Biochemist: The target is the Spo0E-like sporulation regulatory protein from Brevibacillus.

Target sequence: MNGMELVEFLRETENKMIHIHRAIDHISNEPTLKESVAVLTEVITDYQSQTDKVKSTLRHMDVNPHQGKHQHEDDSEE

Starting minibinder: DAEPLAEIFLDILEDEDDPEKVLEKARAFAAVFASFRRSAGDGEGEIERARRRMVRAVRDWMRRRRQ

The two are predicted to dock like this:
Amino acid sequence: MNGMELVEFLRETENKMIHIHRAIDHISNEPTLKESVAVLTEVITDYQSQTDKVKSTLRHMDVNPHQGKHQHEDDSEE
Amino acid sequence: DAEPLAEIFLDILEDEDDPEKVLEKARAFAAVFASFRRSAGDGEGEIERARRRMVRAVRDWMRRRRQ
Repeated sequence: MNGMELVEFLRETENKMIHIHRAIDHISNEPTLKESVAVLTEVITDYQSQTDKVKSTLRHMDVNPHQGKHQHEDDSEE
Repeated sequence: DAEPLAEIFLDILEDEDDPEKVLEKARAFAAVFASFRRSAGDGEGEIERARRRMVRAVRDWMRRRRQ
């Protein structure tokens, strides 16, 4: 939730993307692993979407430090 | 080194609710790990046993995660 935690998430997620790229490079020469490449590519795409959202959140915290508080308090009981 | 990929895979499993998609991703990652083991010189029998063990562990993990 706080800005430091979000920055740590970005660093960790970008490191995960590096490892996935290396895995794709390792298997790209194996034609029988095309489906694995597709799955790893989906994973990177999801990570990029998540990091884009976190970057947007950090920009809003920087510009609007007092933006409205959440009014939903009952979403954690499943 | 396959350890970082294993951690990524576990994170993905926690986010995915569809059992068919979970198994699809498990098979894809197991094939990647098998490729790393083959490059390291492991025998095909050992690689296949490790691949089957991983898919079984994922199935068991999904069962425990359900209520």

Structural biologist: Every structure and outcome here reflects how a prediction model sees the interface, rather than a laboratory measurement.

Biochemist: The first round is p.Arg51Leu, in binder helix 3, where the arginine has no stable target contact. Should I prioritize it when choosing binders to make?

Structural biologist: Yes, predicted binding rises, and it becomes the baseline. Leu51 makes no stable contact either, but binder Ile8 shifts from target Tyr47 to His19, binder Phe9 meets target Leu40, and binder Arg38 forms a salt bridge with target Glu30. Binder Lys25 loosens from target Val39. The benefit seems indirect, perhaps through how the helices settle together.

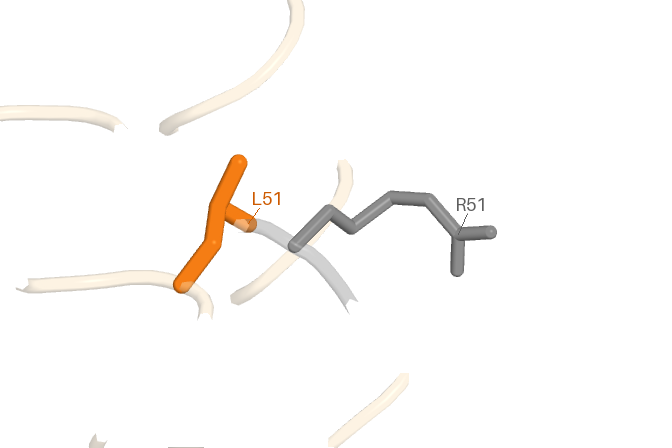
The p.Arg51Leu site, old binder overlaid on the new pose, with the old side chain gray, the new orange, and no target residue (otherwise blue) within range. Each close-up shows one of several predicted models, with close polar atoms joined by dashes; the text counts only contacts that most of the models share.

Biochemist: Binder Pro4, in helix 1, rests against target His19. Does p.Pro4Ala strengthen the hold?

Structural biologist: No, modelled binding gets weaker, so proline stays. Alanine still touches His19, but binder Leu5 loses target His19 and Ile20, and binder Ile8 trades His19 for target Tyr47. Proline's rigid ring may help position the start of this helix.

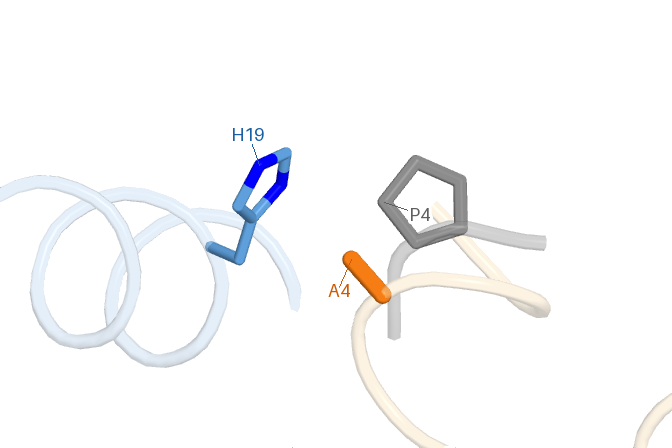
The p.Pro4Ala substitution beside target His19.

Biochemist: Is p.Pro4Asn, replacing that same proline against target His19, an upgrade or a downgrade?

Structural biologist: A predicted downgrade, and the baseline stands. Asparagine keeps the His19 contact, yet binder Leu5 again loses target Ile20. Simply touching the histidine is apparently not enough.

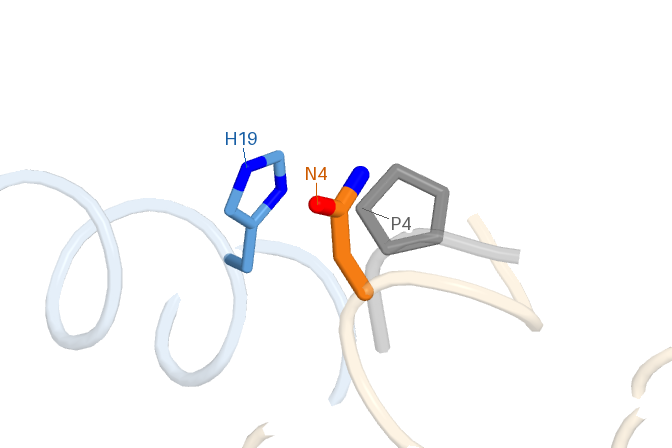
The p.Pro4Asn substitution beside target His19.

Biochemist: Binder Phe9 in helix 1 contacts target Leu40. In helix 2, Lys25 grazes target Val39, and Phe36 lies against target Ala23 and His26. What happens with p.Phe9Arg + p.Lys25Phe + p.Phe36Met?

Structural biologist: Predicted binding gets far weaker, and none is kept. The binder can no longer be placed reliably. Putting a charge beside hydrophobic Leu40 is a plausible cause, though the three effects cannot be separated.

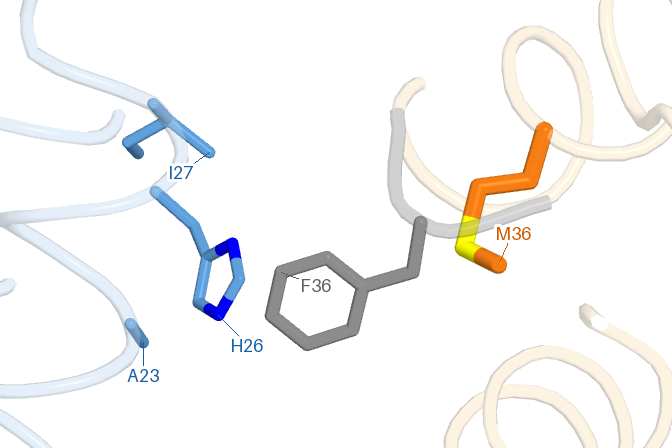
The p.Phe36Met substitution overlaid on the earlier pose, with target Ala23, His26 and Ile27.

Biochemist: Binder Ile8 touches target Lys16, His19 and Ile20, and binder Phe9 touches target Leu40. Val32, in binder helix 2, skims target Ala23, Ile27, Ser36 and Leu40. Tell me whether p.Ile8Lys + p.Phe9Leu + p.Val32Arg affects binding.

Structural biologist: It seems to: computed binding weakens sharply, so the baseline stays. No convincing arrangement of the complex emerges. Two long, charged side chains probably suit this largely nonpolar surface poorly, since burying a charge strips away its water.

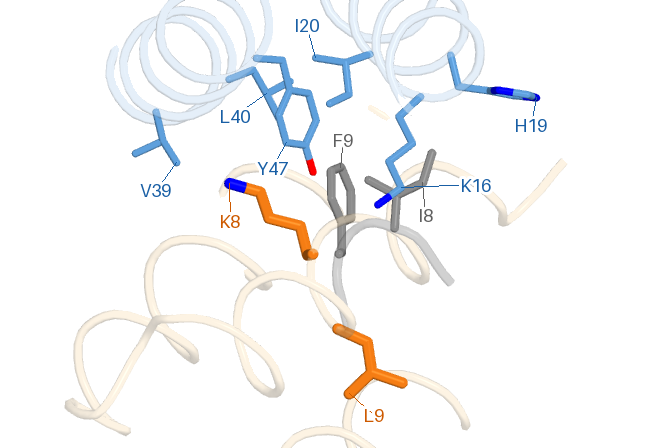
The p.Ile8Lys + p.Phe9Leu substitutions overlaid on the earlier pose, with target Lys16, His19, Ile20 and Leu40.

Biochemist: Ile12, in binder helix 1, sits against target Val43. Should I prioritize p.Ile12Val?

Structural biologist: There is no particular reason to; expected binding is about unchanged, and isoleucine stays. The shorter valine still reaches Val43. Target Glu35 gains a salt bridge with binder Arg27 but also has the like charge of binder Glu24 nearby, so those effects may cancel.

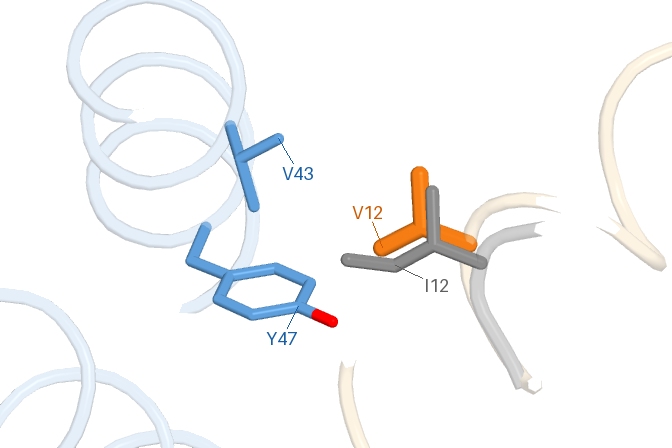
The p.Ile12Val substitution with target Val43 and Tyr47.

Biochemist: In binder helix 2, Glu24 has no lasting partner, while Phe36 contacts target Ala23 and His26. Does p.Glu24Arg + p.Phe36Leu strengthen the hold?

Structural biologist: Yes, it strengthens predicted binding, and both join the baseline. Arg24 forms salt bridges with target Glu35 and Glu42 and leans on target Val39, while Leu36 retains His26. Nearby packing shifts, with binder Phe29 replacing Leu5 against target Ile20. Swapping a negative charge for a positive one beside two glutamates is an attractive explanation, but neither substitution appears alone.

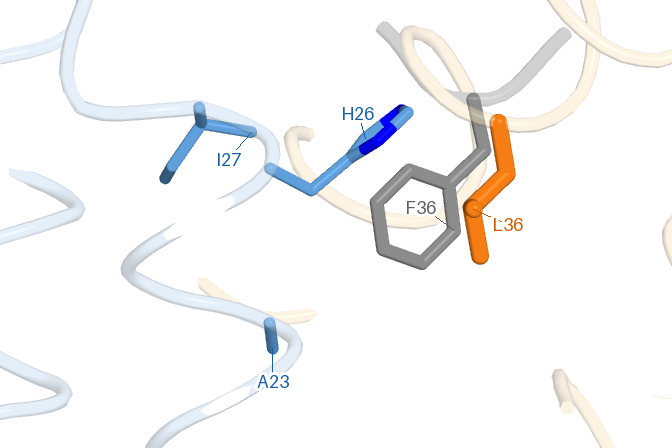
The p.Phe36Leu substitution with target Ala23, His26 and Ile27.

Biochemist: On that helix, binder Phe29 contacts target Ile20 and Leu40, and binder Ala31 meets target Leu33. Ser39, in the following loop, brushes target His26. Is p.Phe29Tyr + p.Ala31Leu + p.Ser39Thr an upgrade or a downgrade?

Structural biologist: A large downgrade in the model, so all are dropped. Thr39 hydrogen-bonds to His26 and Leu31 keeps Leu33, but Tyr29 loses Ile20, and binder Val32 loses target Ala23 and Ile27. The added bulk or polarity may disturb close nonpolar packing more than a hydrogen bond can repay.

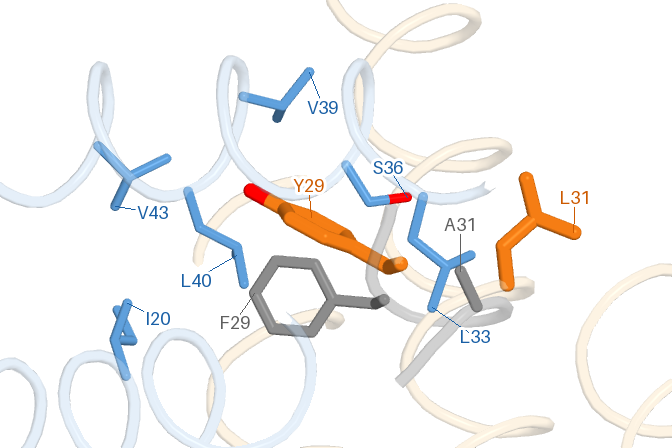
The p.Phe29Tyr + p.Ala31Leu substitutions with target residues including Ile20, Leu33 and Leu40.

Biochemist: Neither Arg37 in binder helix 2 nor Ala40 in the loop consistently touches the target. What happens if we go with p.Arg37Leu + p.Ala40Gly?

Structural biologist: Nothing really; predicted binding is roughly unchanged, and neither is adopted. The replacements also lack stable contacts, which probably explains the indifference.

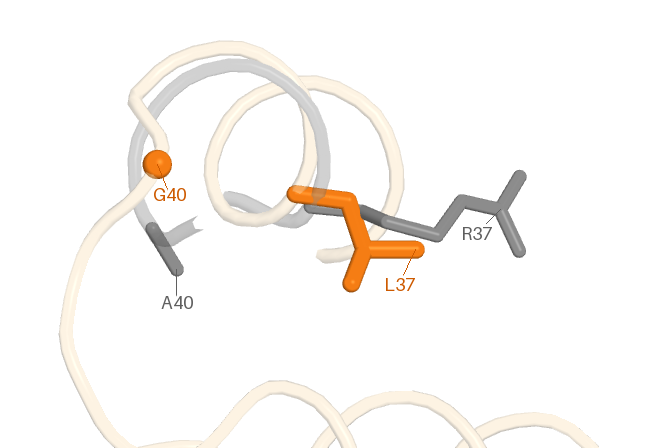
The p.Arg37Leu + p.Ala40Gly sites, with no target residue near enough to draw.

Biochemist: Binder Ala30 in helix 2, and Met54 and Arg66 in helix 3, also lack regular target partners. Tell me whether p.Ala30Val + p.Met54Ser + p.Arg66Ala affects binding.

Structural biologist: It seems to: modelled binding weakens, and the baseline stands. The new residues make no stable contacts, but binder Ala28, Phe29 and Ala31 lose target Leu40, Ile20 and Leu33, respectively, despite gains elsewhere. Changes within the binder's own fold may be reshaping its binding face.

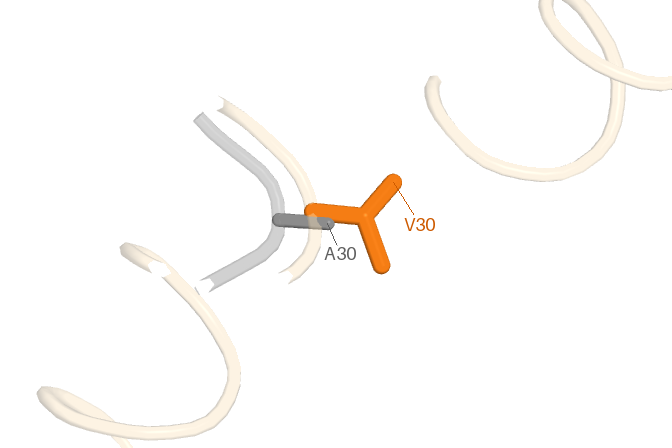
The p.Ala30Val site, with no target residue within drawing range.

Biochemist: Binder Leu5 in helix 1 touches target His19 and Ala23. Binder Arg24 engages target Glu35, Glu42 and Val39, and binder Val32 now nestles against target Ala23 and Ile27. Should I prioritize p.Leu5Tyr + p.Arg24Ile + p.Val32Glu?

Structural biologist: No, deprioritize it; predicted binding falls steeply, and nothing carries forward. There is no trustworthy pose to inspect. Isoleucine cannot make arginine's salt bridges, and glutamate brings charge to a hydrophobic patch, so either could contribute, as could the larger tyrosine.

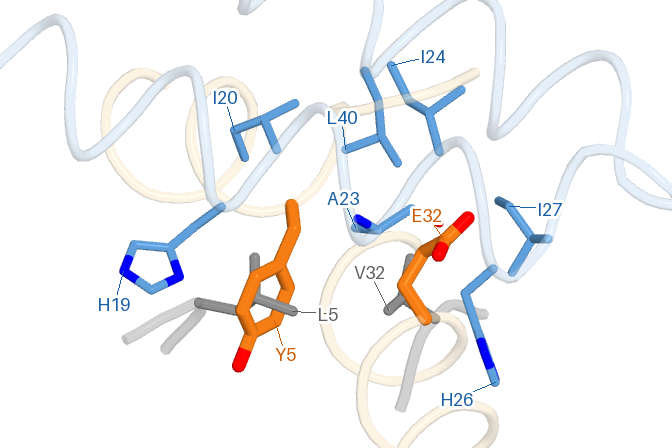
The p.Leu5Tyr + p.Val32Glu substitutions overlaid on the earlier pose, with target His19, Ile20, Ala23 and Ile27.

Biochemist: Binder Pro4 still rests on target His19. Does p.Pro4Leu strengthen the hold?

Structural biologist: No, computed binding gets weaker, so proline remains. Leucine also touches His19, and binder Ser35 gains a hydrogen bond to the backbone of target His26. Those contacts don't explain the decline.

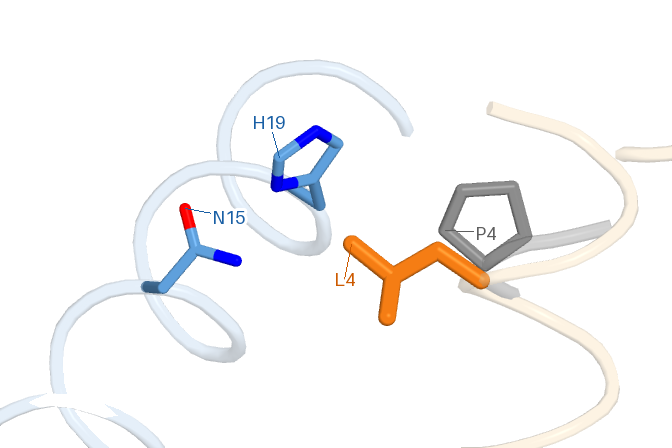
The p.Pro4Leu substitution with target Asn15 and His19.

Biochemist: Asp1, at the binder's tip, has no settled contact, while Pro4 has target His19. Is p.Asp1Ser + p.Pro4Ala an upgrade or a downgrade?

Structural biologist: Neither; the prediction is a sideways move, and the baseline stays. Ala4 keeps His19, which Ser1 just grazes. Alanine alone is unfavorable in the second round, so either serine compensates or the newer baseline depends less on proline.

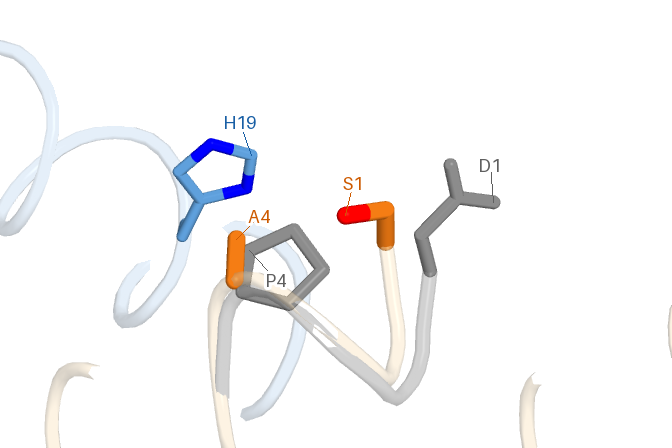
The p.Asp1Ser + p.Pro4Ala substitutions with target His19.

Biochemist: Asp11, in binder helix 1, forms a salt bridge with target Lys16. Binder Phe29 contacts target Ile20 and Leu40, and binder Val32 contacts target Ala23 and Ile27. What happens with p.Asp11Lys + p.Phe29Leu + p.Val32His?

Structural biologist: Expected binding gets much weaker, and the set is discarded. The model cannot dock this variant with confidence. Lysine could repel Lys16, leucine may fill less space, and histidine may be too large and polar for valine's niche, but no single culprit is isolated.

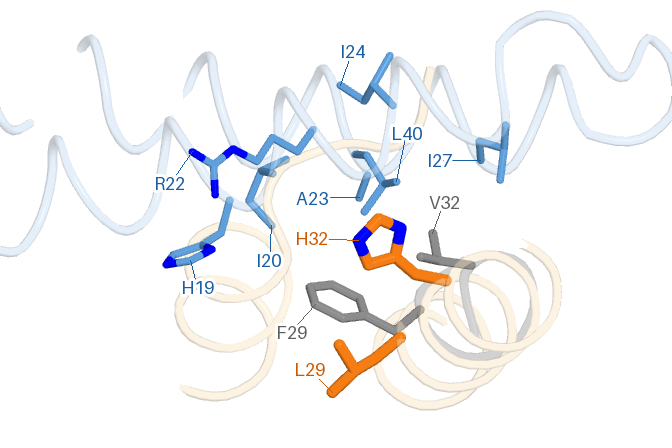
The p.Phe29Leu + p.Val32His substitutions overlaid on the earlier pose, with target Ile20, Ala23, Ile27 and Leu40.

Biochemist: Binder Asp1 at the tip, Ala6 in helix 1 and Met62 in helix 3 have no persistent target contacts. Tell me whether p.Asp1Ser + p.Ala6Ile + p.Met62Leu affects binding.

Structural biologist: It seems to: predicted binding improves, and all three enter the baseline. None gains a stable target partner, so the contacts offer no explanation. Better packing within the binder is one possibility.

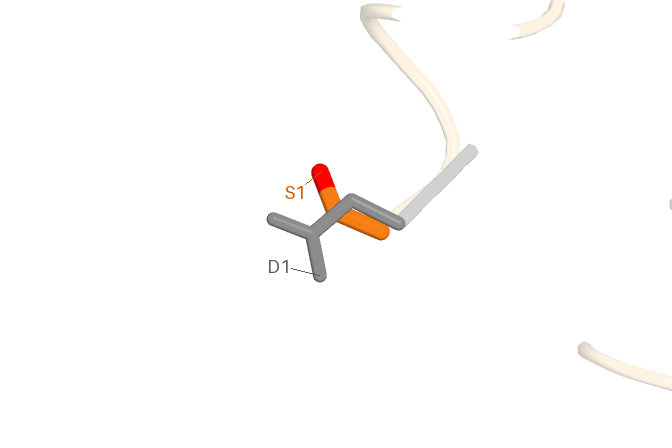
The p.Asp1Ser site, with no target residue close enough to show.

Biochemist: Binder Asp11 pairs with target Lys16, and binder Ser39 lightly touches target His26. Should I prioritize p.Asp11Trp + p.Ser39Tyr?

Structural biologist: No, modelled binding falls a long way, so neither is kept. Trp11 lies against the target's Phe9, Lys16 and Tyr47, but the salt bridge is gone, and Tyr39 finds no steady partner. Aromatic packing may be a poor replacement for that charge pair, although the loop substitution could also be responsible.

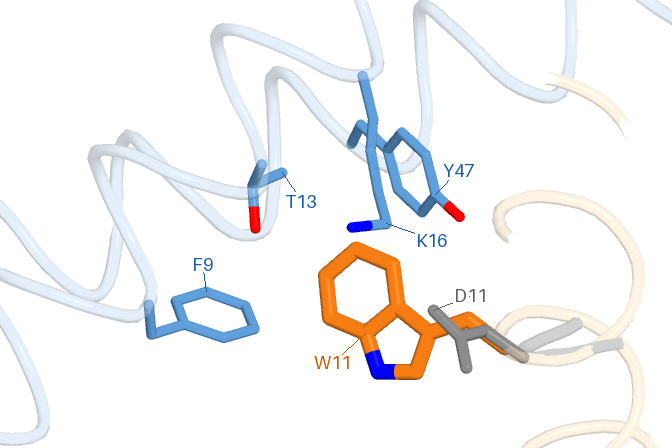
The p.Asp11Trp substitution with target Phe9, Thr13, Lys16 and Tyr47.

Biochemist: Binder Ala40, in the loop, still has no regular target contact. Does p.Ala40Gly alone strengthen the hold?

Structural biologist: No, predicted binding stays roughly where it is, and alanine remains. Glycine doesn't engage the target either, suggesting that this methyl group matters little.

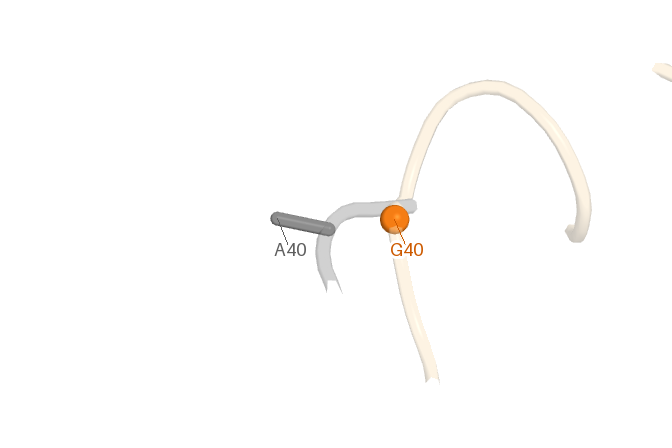
The p.Ala40Gly site, with no target residue near enough to appear.

Biochemist: In this baseline, Ile8 in binder helix 1 fits against target Lys16, Ile20 and Tyr47. Is p.Ile8Met an upgrade or a downgrade?

Structural biologist: A large predicted downgrade, so isoleucine stays. Methionine keeps Lys16 and Ile20 but exchanges Tyr47 for target His19. Binder Leu5 also loses target Ala23, and binder Ile12 loses target Val43. Branched isoleucine may seat the helix in a way that flexible methionine cannot, although both are hydrophobic.

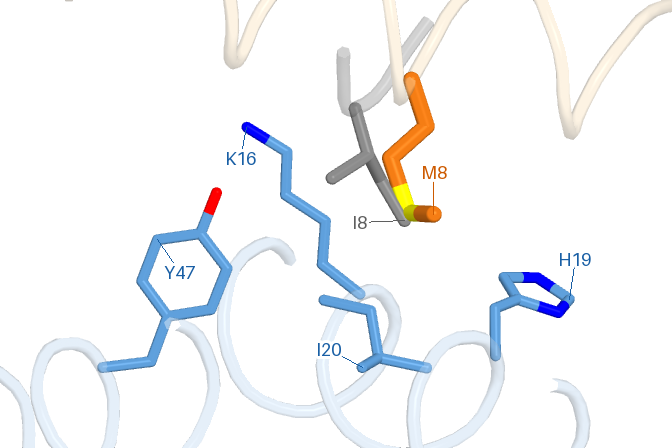
The p.Ile8Met substitution with target Lys16, His19, Ile20 and Tyr47.

Biochemist: Which design comes out best overall?

Structural biologist: The one carrying p.Asp1Ser + p.Ala6Ile + p.Glu24Arg + p.Phe36Leu + p.Arg51Leu + p.Met62Leu. Its predicted binding is far better than the starting design's, and its interface is modelled with confidence.

Final sequence: SAEPLIEIFLDILEDEDDPEKVLRKARAFAAVFASLRRSAGDGEGEIERALRRMVRAVRDWLRRRRQ

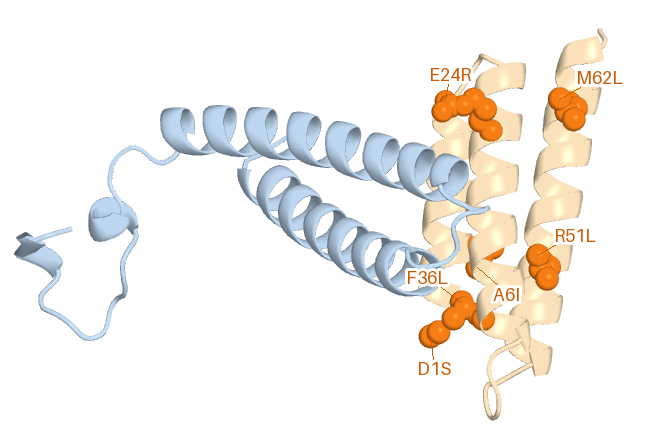
The whole final complex, with the target pale blue, the binder pale orange, and side chains that differ from the start as orange spheres.

Biochemist: So what does this target want from a binder?

Structural biologist: The predictions favor two helices presenting closely fitted nonpolar side chains. On binder helix 1, Leu5, Ile8 and Ile12 cover target His19, Ile20, Ala23, Val43 and Tyr47. Position 8 strongly prefers isoleucine to methionine, position 12 tolerates valine, and proline is the safest choice at 4. On helix 2, small Ala28 and Ala31, aromatic Phe29 and compact Val32 cover target Ala23, Ile27, Leu33, Val39 and Leu40, while binder Leu36 meets target His26.

Around that core, they favor complementary polar partners: binder Asp11 with target Lys16, binder Arg24 with target Glu35 and Glu42, binder Arg38 with target Glu30, and a hydrogen bond from binder Ser35 to target His26. Residues outside the interface can matter too, as binder Leu51 shows.

They disfavor charged or bulky polar residues at binder positions 8, 9, 29 and 32, and giving up the salt bridges at 11 and 24. Those warnings come from combined substitutions, so the overall pattern is firmer than the case against any one of them.